# Designing a minibinder for a YceI-like protein

The target is a lipid/polyisoprenoid-binding YceI-like domain-containing protein from Saccharomonospora.

Target sequence: MSTSHPEITGIQFPAEGKYRIVPGRSTVSFTTSHLFGLGKVRGSFRIEDGLIHVADPVGGSSARATIAAASVDTGNSTRDSMLRSPTYLDATAHPHITFASDRLEESEGALLLHGTLTVRESTAPVQLRVDSSEADATTVRLTASCRIDRYAFAITAMKAMTGRWQTMLLDVTAERD

Starting binder sequence: SLREELYKYLVSYFEQDAHEYSNEEKIEIYKKIKEKIDKLPKEEVIKLIKFAKEYFELQKKNR

The predicted pose of the binder on its target:
Amino acid sequence: MSTSHPEITGIQFPAEGKYRIVPGRSTVSFTTSHLFGLGKVRGSFRIEDGLIHVADPVGGSSARATIAAASVDTGNSTRDSMLRSPTYLDATAHPHITFASDRLEESEGALLLHGTLTVRESTAPVQLRVDSSEADATTVRLTASCRIDRYAFAITAMKAMTGRWQTMLLDVTAERD
Amino acid sequence: SLREELYKYLVSYFEQDAHEYSNEEKIEIYKKIKEKIDKLPKEEVIKLIKFAKEYFELQKKNR
Repeated sequence: MSTSHPEITGIQFPAEGKYRIVPGRSTVSFTTSHLFGLGKVRGSFRIEDGLIHVADPVGGSSARATIAAASVDTGNSTRDSMLRSPTYLDATAHPHITFASDRLEESEGALLLHGTLTVRESTAPVQLRVDSSEADATTVRLTASCRIDRYAFAITAMKAMTGRWQTMLLDVTAERD
Repeated sequence: SLREELYKYLVSYFEQDAHEYSNEEKIEIYKKIKEKIDKLPKEEVIKLIKFAKEYFELQKKNR
């Protein structure tokens, strides 16, 4: 796993190549506030597929993923139905949330994956902080985080009942193609 | 009043997750819900009542 990249605690860079995300071993979790900020909502989405391309030099590495919008699960079926509705995700008309990255950057001890997220009809930049990575010859497991501003995707309804910012936590396992 | 109606709706909404909170936490949350409602402009109170009615109508449908 030794490479010509900077050493970052908790990060093992996988060998150059393509790695396919294993949906059943990967989670996308989020938290946000509701009820004037007095309550907390935890939820998840299912990844449908994705590919990670580890490049040499590693800064040219890329990733893409497709997330099922209808898979949102907050543990409350009524809330989940509302989140799928045109007021929020509009999952029937826009069944896929998509991510694509264009570069990997080390900056002040942090590993940042720069890309774009498409939700509904809107595409906005997003920076994922890679928080950990474990790798062997065939497998990588990484965790990453970011904050998503729903207003960037024109989802601005119900400001008192739904937090603007979603804290995303990703735990992704991918296997060498 | 509209504010009393909204309070009842939002407490009912909160109660669906209330098992996650201690009794002491719930009392403080109820107090804060009332305080937040009292500070809202009337037009926002009306919007939230509409949201709450839609939520509970959908809940009946999902039964």

All structures and binding effects described here are computed predictions, not measurements.

## Helix 3 and the target's hydrophobic surface

Trial 1. What does I37->V/I46->E/Q59->E, in binder helices 2 and 3, do to the starting design?

Result: Predicted binding is essentially unchanged, and the starting design remains the parent, the best so far. The shorter V37 loses target F36, position 46 has no lasting target contact either way, and E59 meets target T78 as glutamine did. Binder E20 gains a salt bridge to target R42.

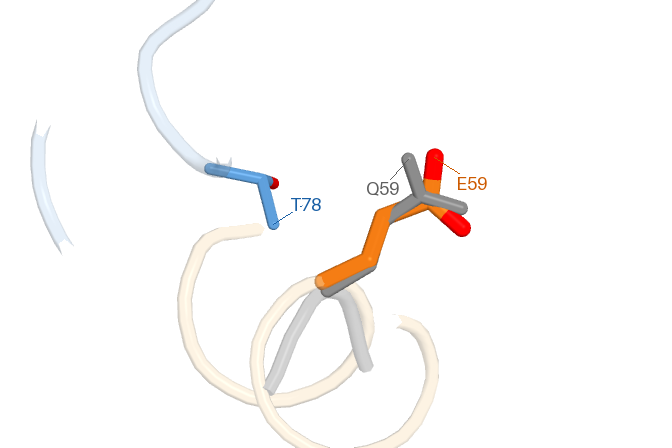
Q59->E beside target T78, with the old side chain gray, the new one orange and the target blue. Throughout, dashed lines are the polar contacts of just the one model drawn; some don't hold up in repeat predictions, and the text doesn't count them.

Trial 2. What follows from L48->D in helix 3?

Result: The modelled interface deteriorates, and the substitution is dropped. L48 nestles against target F36, A160 and M161, whereas the aspartate variant cannot be placed reliably. Burying a charge among these nonpolar residues is probably costly.

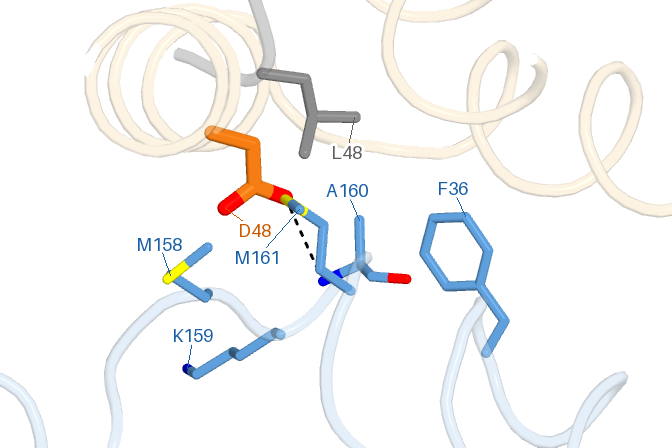
L48->D near target F36, A160 and M161.

Trial 3. How does F51->Y, one turn along, fare?

Result: It is predicted to be tolerated without gain, so the parent stays. Both rings lie against target M82, M158 and M161, suggesting that the hydroxyl adds little. Among other shifts, binder Y13 gains a hydrogen bond to target R79.

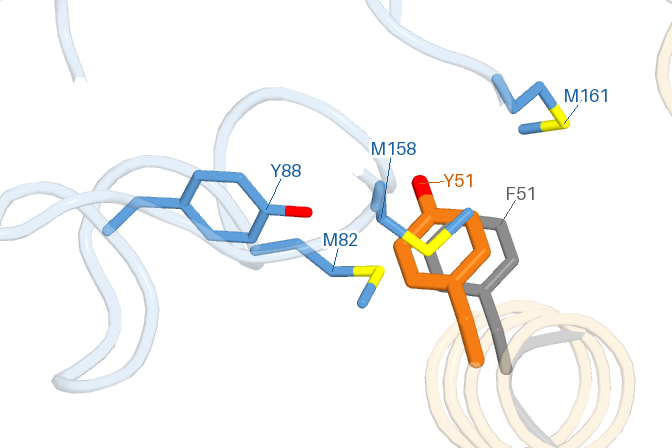
F51->Y among target M82, Y88, M158 and M161.

Trial 4. What happens with F51->W?

Result: Predicted binding is improved, and this becomes the parent. W51 touches the same three methionines, whose flexible side chains may fit more fully around its broader ring. The bond from binder Y13 to target R79 appears again, but it brought no overall gain in trial 3.

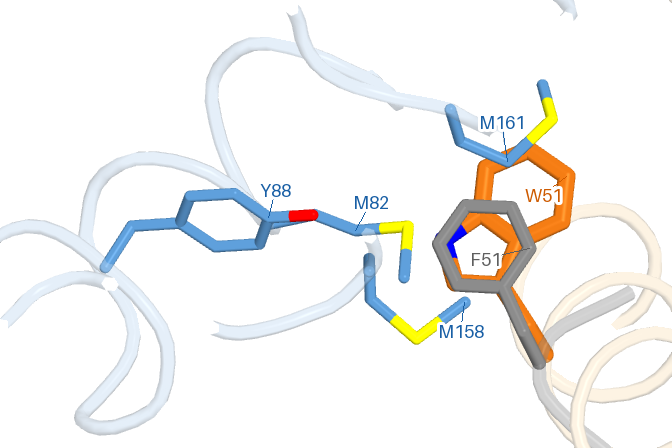
F51->W among target M82, Y88, M158 and M161.

## The patch around target T78 and M82

Trial 5. What is the effect of I33->L/Y55->L/L58->Y, in helices 2 and 3?

Result: The combination is predicted to diminish binding and is set aside. L55 keeps target T78 and M82 but cannot form tyrosine's hydrogen bond to target N76. On the target, position 58 shifts from T78 and S81 to S81 and S85, and position 33 from L35 to F36 and L38. Binder W51 also loses target M82, so several causes are possible.

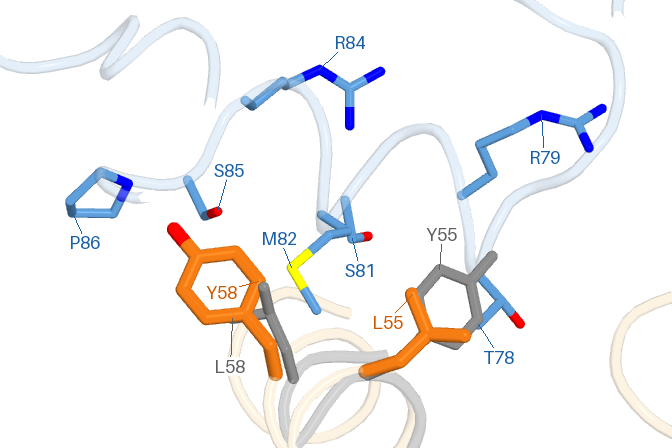
L58->Y/Y55->L near target T78, S81, M82 and S85, with the old binder laid onto the new pose.

Trial 6. How does the parent respond to I37->V/W51->Y/Q59->S?

Result: Predicted binding is reduced, and the parent is retained. Y51 touches target A157 and M158, giving up M82 and M161. V37 again falls short of target F36, while S59 keeps target T78. Given trials 3 and 4, the smaller ring at 51 is a likely contributor, though it is not isolated here.

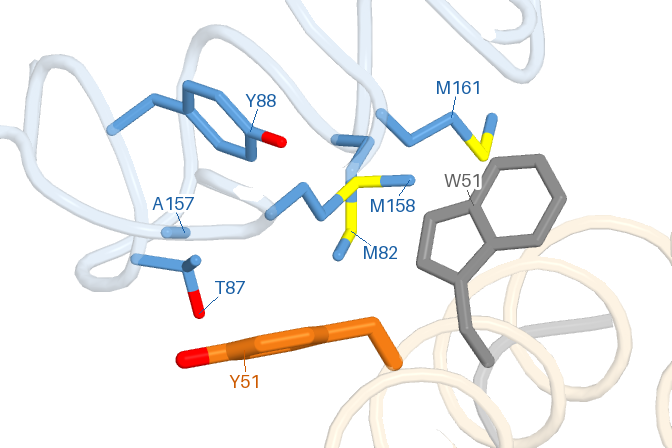
W51->Y near target M82, A157, M158 and M161.

Trial 7. What comes of F14->A in helix 1, combined with E54->W/L58->W in helix 3?

Result: The set is predicted to be damaging and is not kept. F14 rests on target L35, which alanine only grazes, and binder L10 and I33 lose L35 too. W54 extends from target M82 to T87 and Y88, while W58 trades target T78 for M82. The added bulk may not make up for the thinner cover on L35.

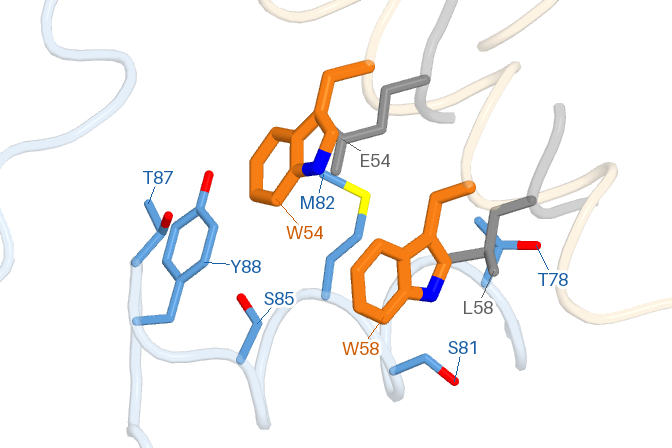
L58->W/E54->W near target T78, S81, M82, T87 and Y88.

Trial 8. What does Y55->H do on its own?

Result: The modelled interface deteriorates, so tyrosine stays. H55 retains target M82 but loses both T78 and the hydrogen bond to N76. Histidine can form hydrogen bonds, but is probably too short to make this one.

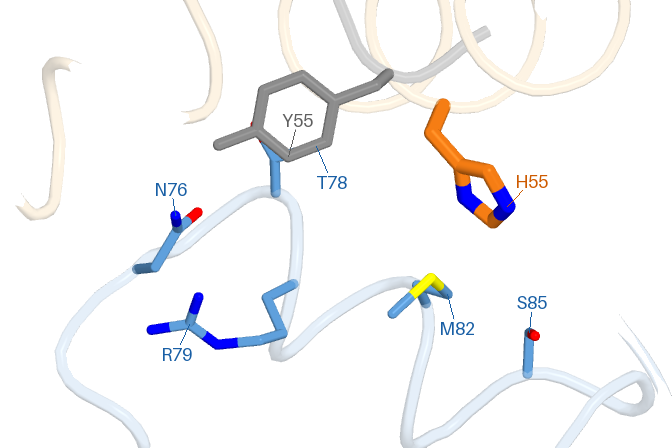
Y55->H near target N76, T78, R79 and M82.

Trial 9. How does the charge reversal E54->K fare?

Result: Predicted binding is about the same, leaving the parent in place. Both side chains touch target M82, plausibly through their carbon stems, so charge seems to matter little. Binder Y55 shifts from target M82 to R79, and binder L58 from target T78 to M82.

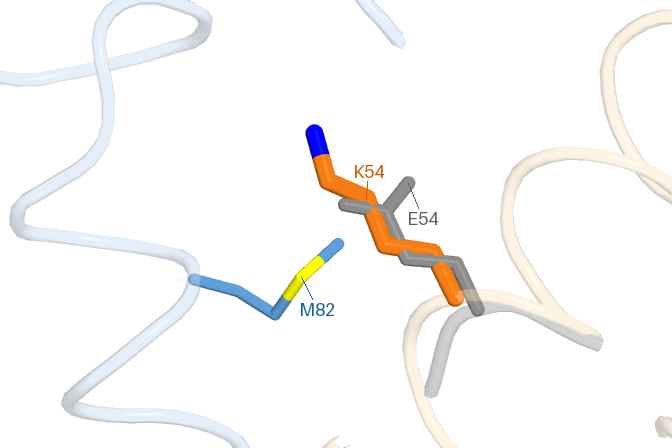
E54->K beside target M82.

## Helices 1 and 2 and their helix 3 neighbors

Trial 10. What follows from Y13->E/Q16->E in helix 1, together with K36->R in helix 2?

Result: These substitutions are predicted to diminish binding and are discarded. Y13 hydrogen-bonds to target H34 and R79 and leans on H34 and M161. E13 keeps H34 and forms a salt bridge with R79, but loses M161. E16 preserves the bond to target N76, and R36 adds one to the backbone of target F36. The new polar contacts may not repay the loss of the ring and of nonpolar contacts elsewhere.

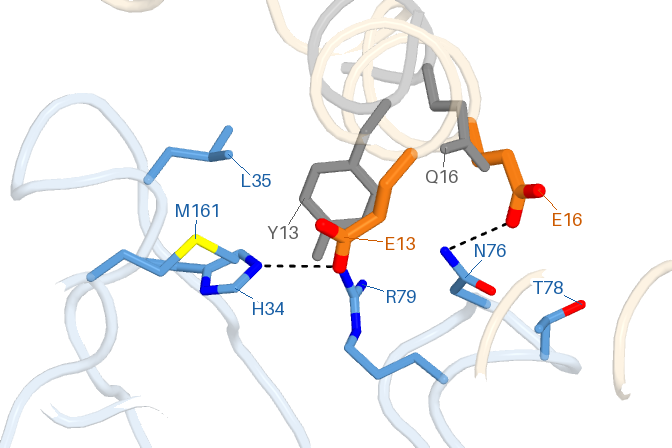
Y13->E/Q16->E near target H34, N76, R79 and M161.

Trial 11. What is the effect of K36->N/E54->K/Q59->W, in helices 2 and 3?

Result: The trio is predicted to boost binding and is carried forward. Each position keeps its target partner: F36 for N36, M82 for K54 and T78 for W59. The surrounding shifts match those of E54->K alone, which was neutral, so the contacts do not explain the gain.

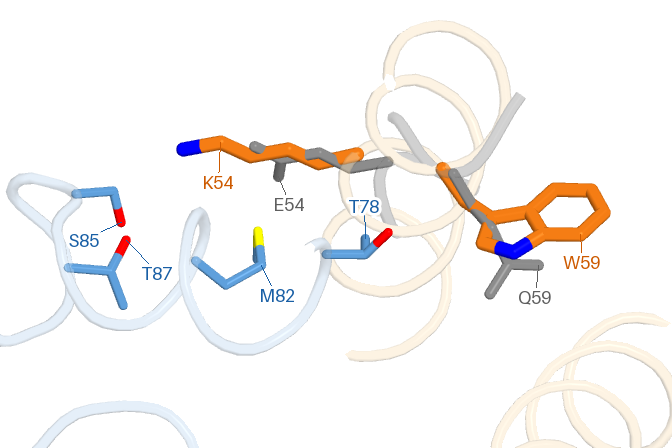
E54->K/Q59->W near target T78, M82, S85 and T87.

Trial 12. What does A18->S, in the loop after helix 1, do?

Result: It is predicted to be tolerated, with no benefit, and is not adopted. Neither alanine nor serine makes lasting contact with the target, so the hydroxyl presumably has little to act on.

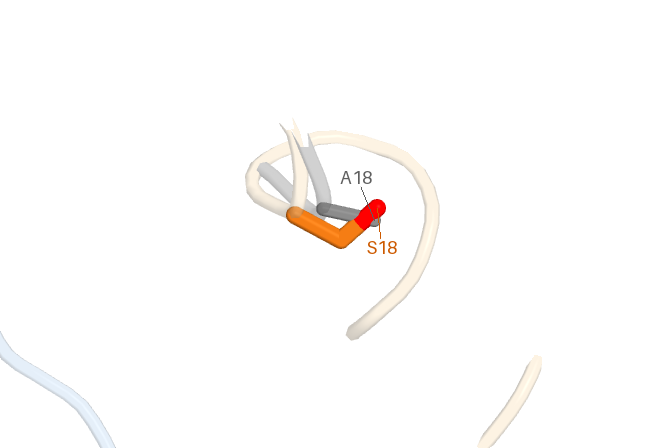
A18->S, with no target residue close enough to draw.

Trial 13. How does the parent respond to Y13->M/W51->Y/Y55->F?

Result: Predicted binding is sharply reduced, and the parent stands. M13 loses the hydrogen bonds to target H34 and R79 and only brushes M161. F55 still lies against target T78 and R79 but lacks the hydroxyl that bonds to N76. Y51 keeps the three target methionines and adds Y88. Losing both tyrosines' hydrogen bonds together may account for much of the drop.

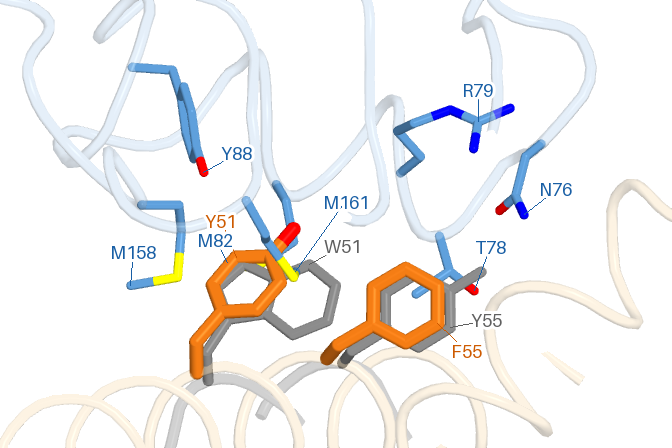
W51->Y/Y55->F near target N76, T78, M82, M158 and M161.

Trial 14. What happens with Y13->K/F14->V/Y55->K?

Result: The modelled interface deteriorates severely, and the variant is rejected. No dependable binding arrangement emerges. The substitutions remove the rings that meet target H34, L35 and T78, and put lysines where both tyrosines touched target R79. Lost packing and charge repulsion could both contribute.

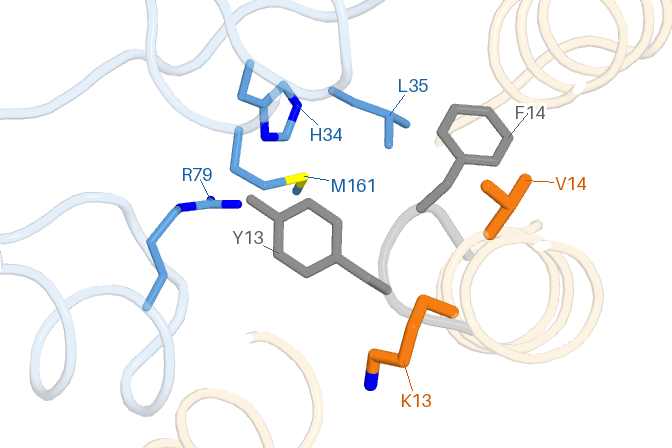
Y13->K/F14->V near target H34, L35, R79 and M161, with the variant laid onto the parent's pose.

## Outlying positions and the contacts with target T78

Trial 15. What comes of Y7->K/Y30->K/W59->Q, one substitution in each helix?

Result: The combination is predicted to be advantageous and becomes the parent. Positions 7 and 30 make no lasting target contact before or after, and the restored Q59 meets target T78 as tryptophan did. Binder E44 gains target A160 and binder Y55 regains target M82, while binder Q16 loses its bond to target N76. These and other mixed shifts offer no clear explanation, but tryptophan at 59 appears dispensable.

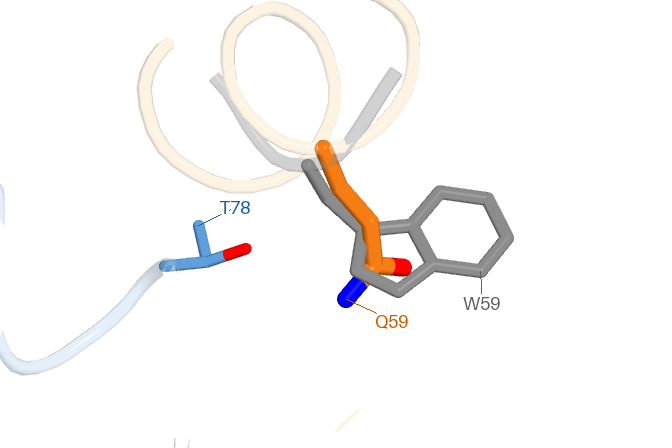
W59->Q beside target T78.

Trial 16. What does Y55->M do?

Result: Predicted binding is reduced, so Y55 is kept. Methionine preserves the contacts with target T78, R79 and M82 but not the hydrogen bond to N76. As with histidine, this suggests that tyrosine's ring and far-reaching hydroxyl supply something that nonpolar contact alone cannot.

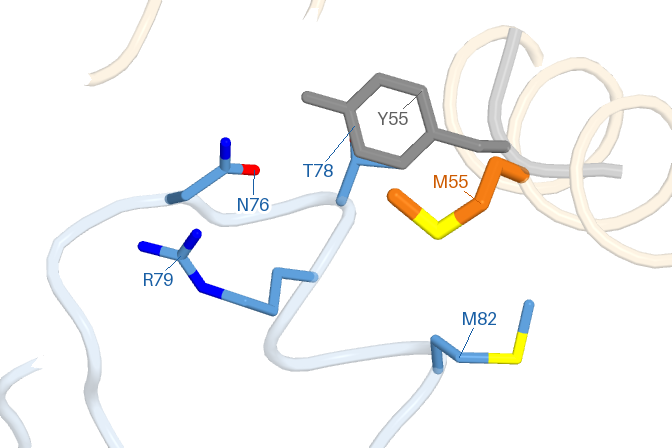
Y55->M near target N76, T78, R79 and M82.

## What the target wants

The best design comes from trial 15 and carries Y7->K/Y30->K/K36->N/F51->W/E54->K. Its predicted binding is greatly improved over the start, and its interface is modelled with confidence.

Final binder sequence: SLREELKKYLVSYFEQDAHEYSNEEKIEIKKKIKENIDKLPKEEVIKLIKWAKKYFELQKKNR

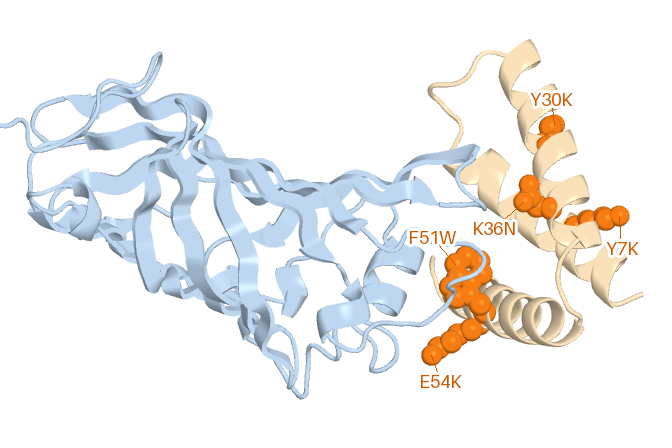
The final complex, with the target pale blue, the binder pale orange and side chains that differ from the start as orange spheres.

The predictions favor a hydrophobic center, with binder L48 against target F36, M158 and M161, and tryptophan, rather than phenylalanine or tyrosine, at 51 among target M82, M158 and M161. Binder L10, F14, I33, I37 and L40 add nonpolar cover over target L35 and F36, though none is tested alone.

They also favor two binder tyrosines: Y55, bonding to target N76 while resting on T78, R79 and M82, and Y13, bonding to target H34 and R79. Every variant replacing either has reduced predicted binding, although only Y55 is changed in isolation. Acidic binder residues D17 and E20 pair with target R79 and R42.

Binder positions 18, 54 and 59 appear more permissive. The models argue against aspartate at 48, giving up either tyrosine, or shrinking W51, and they give no support to larger rings at 58.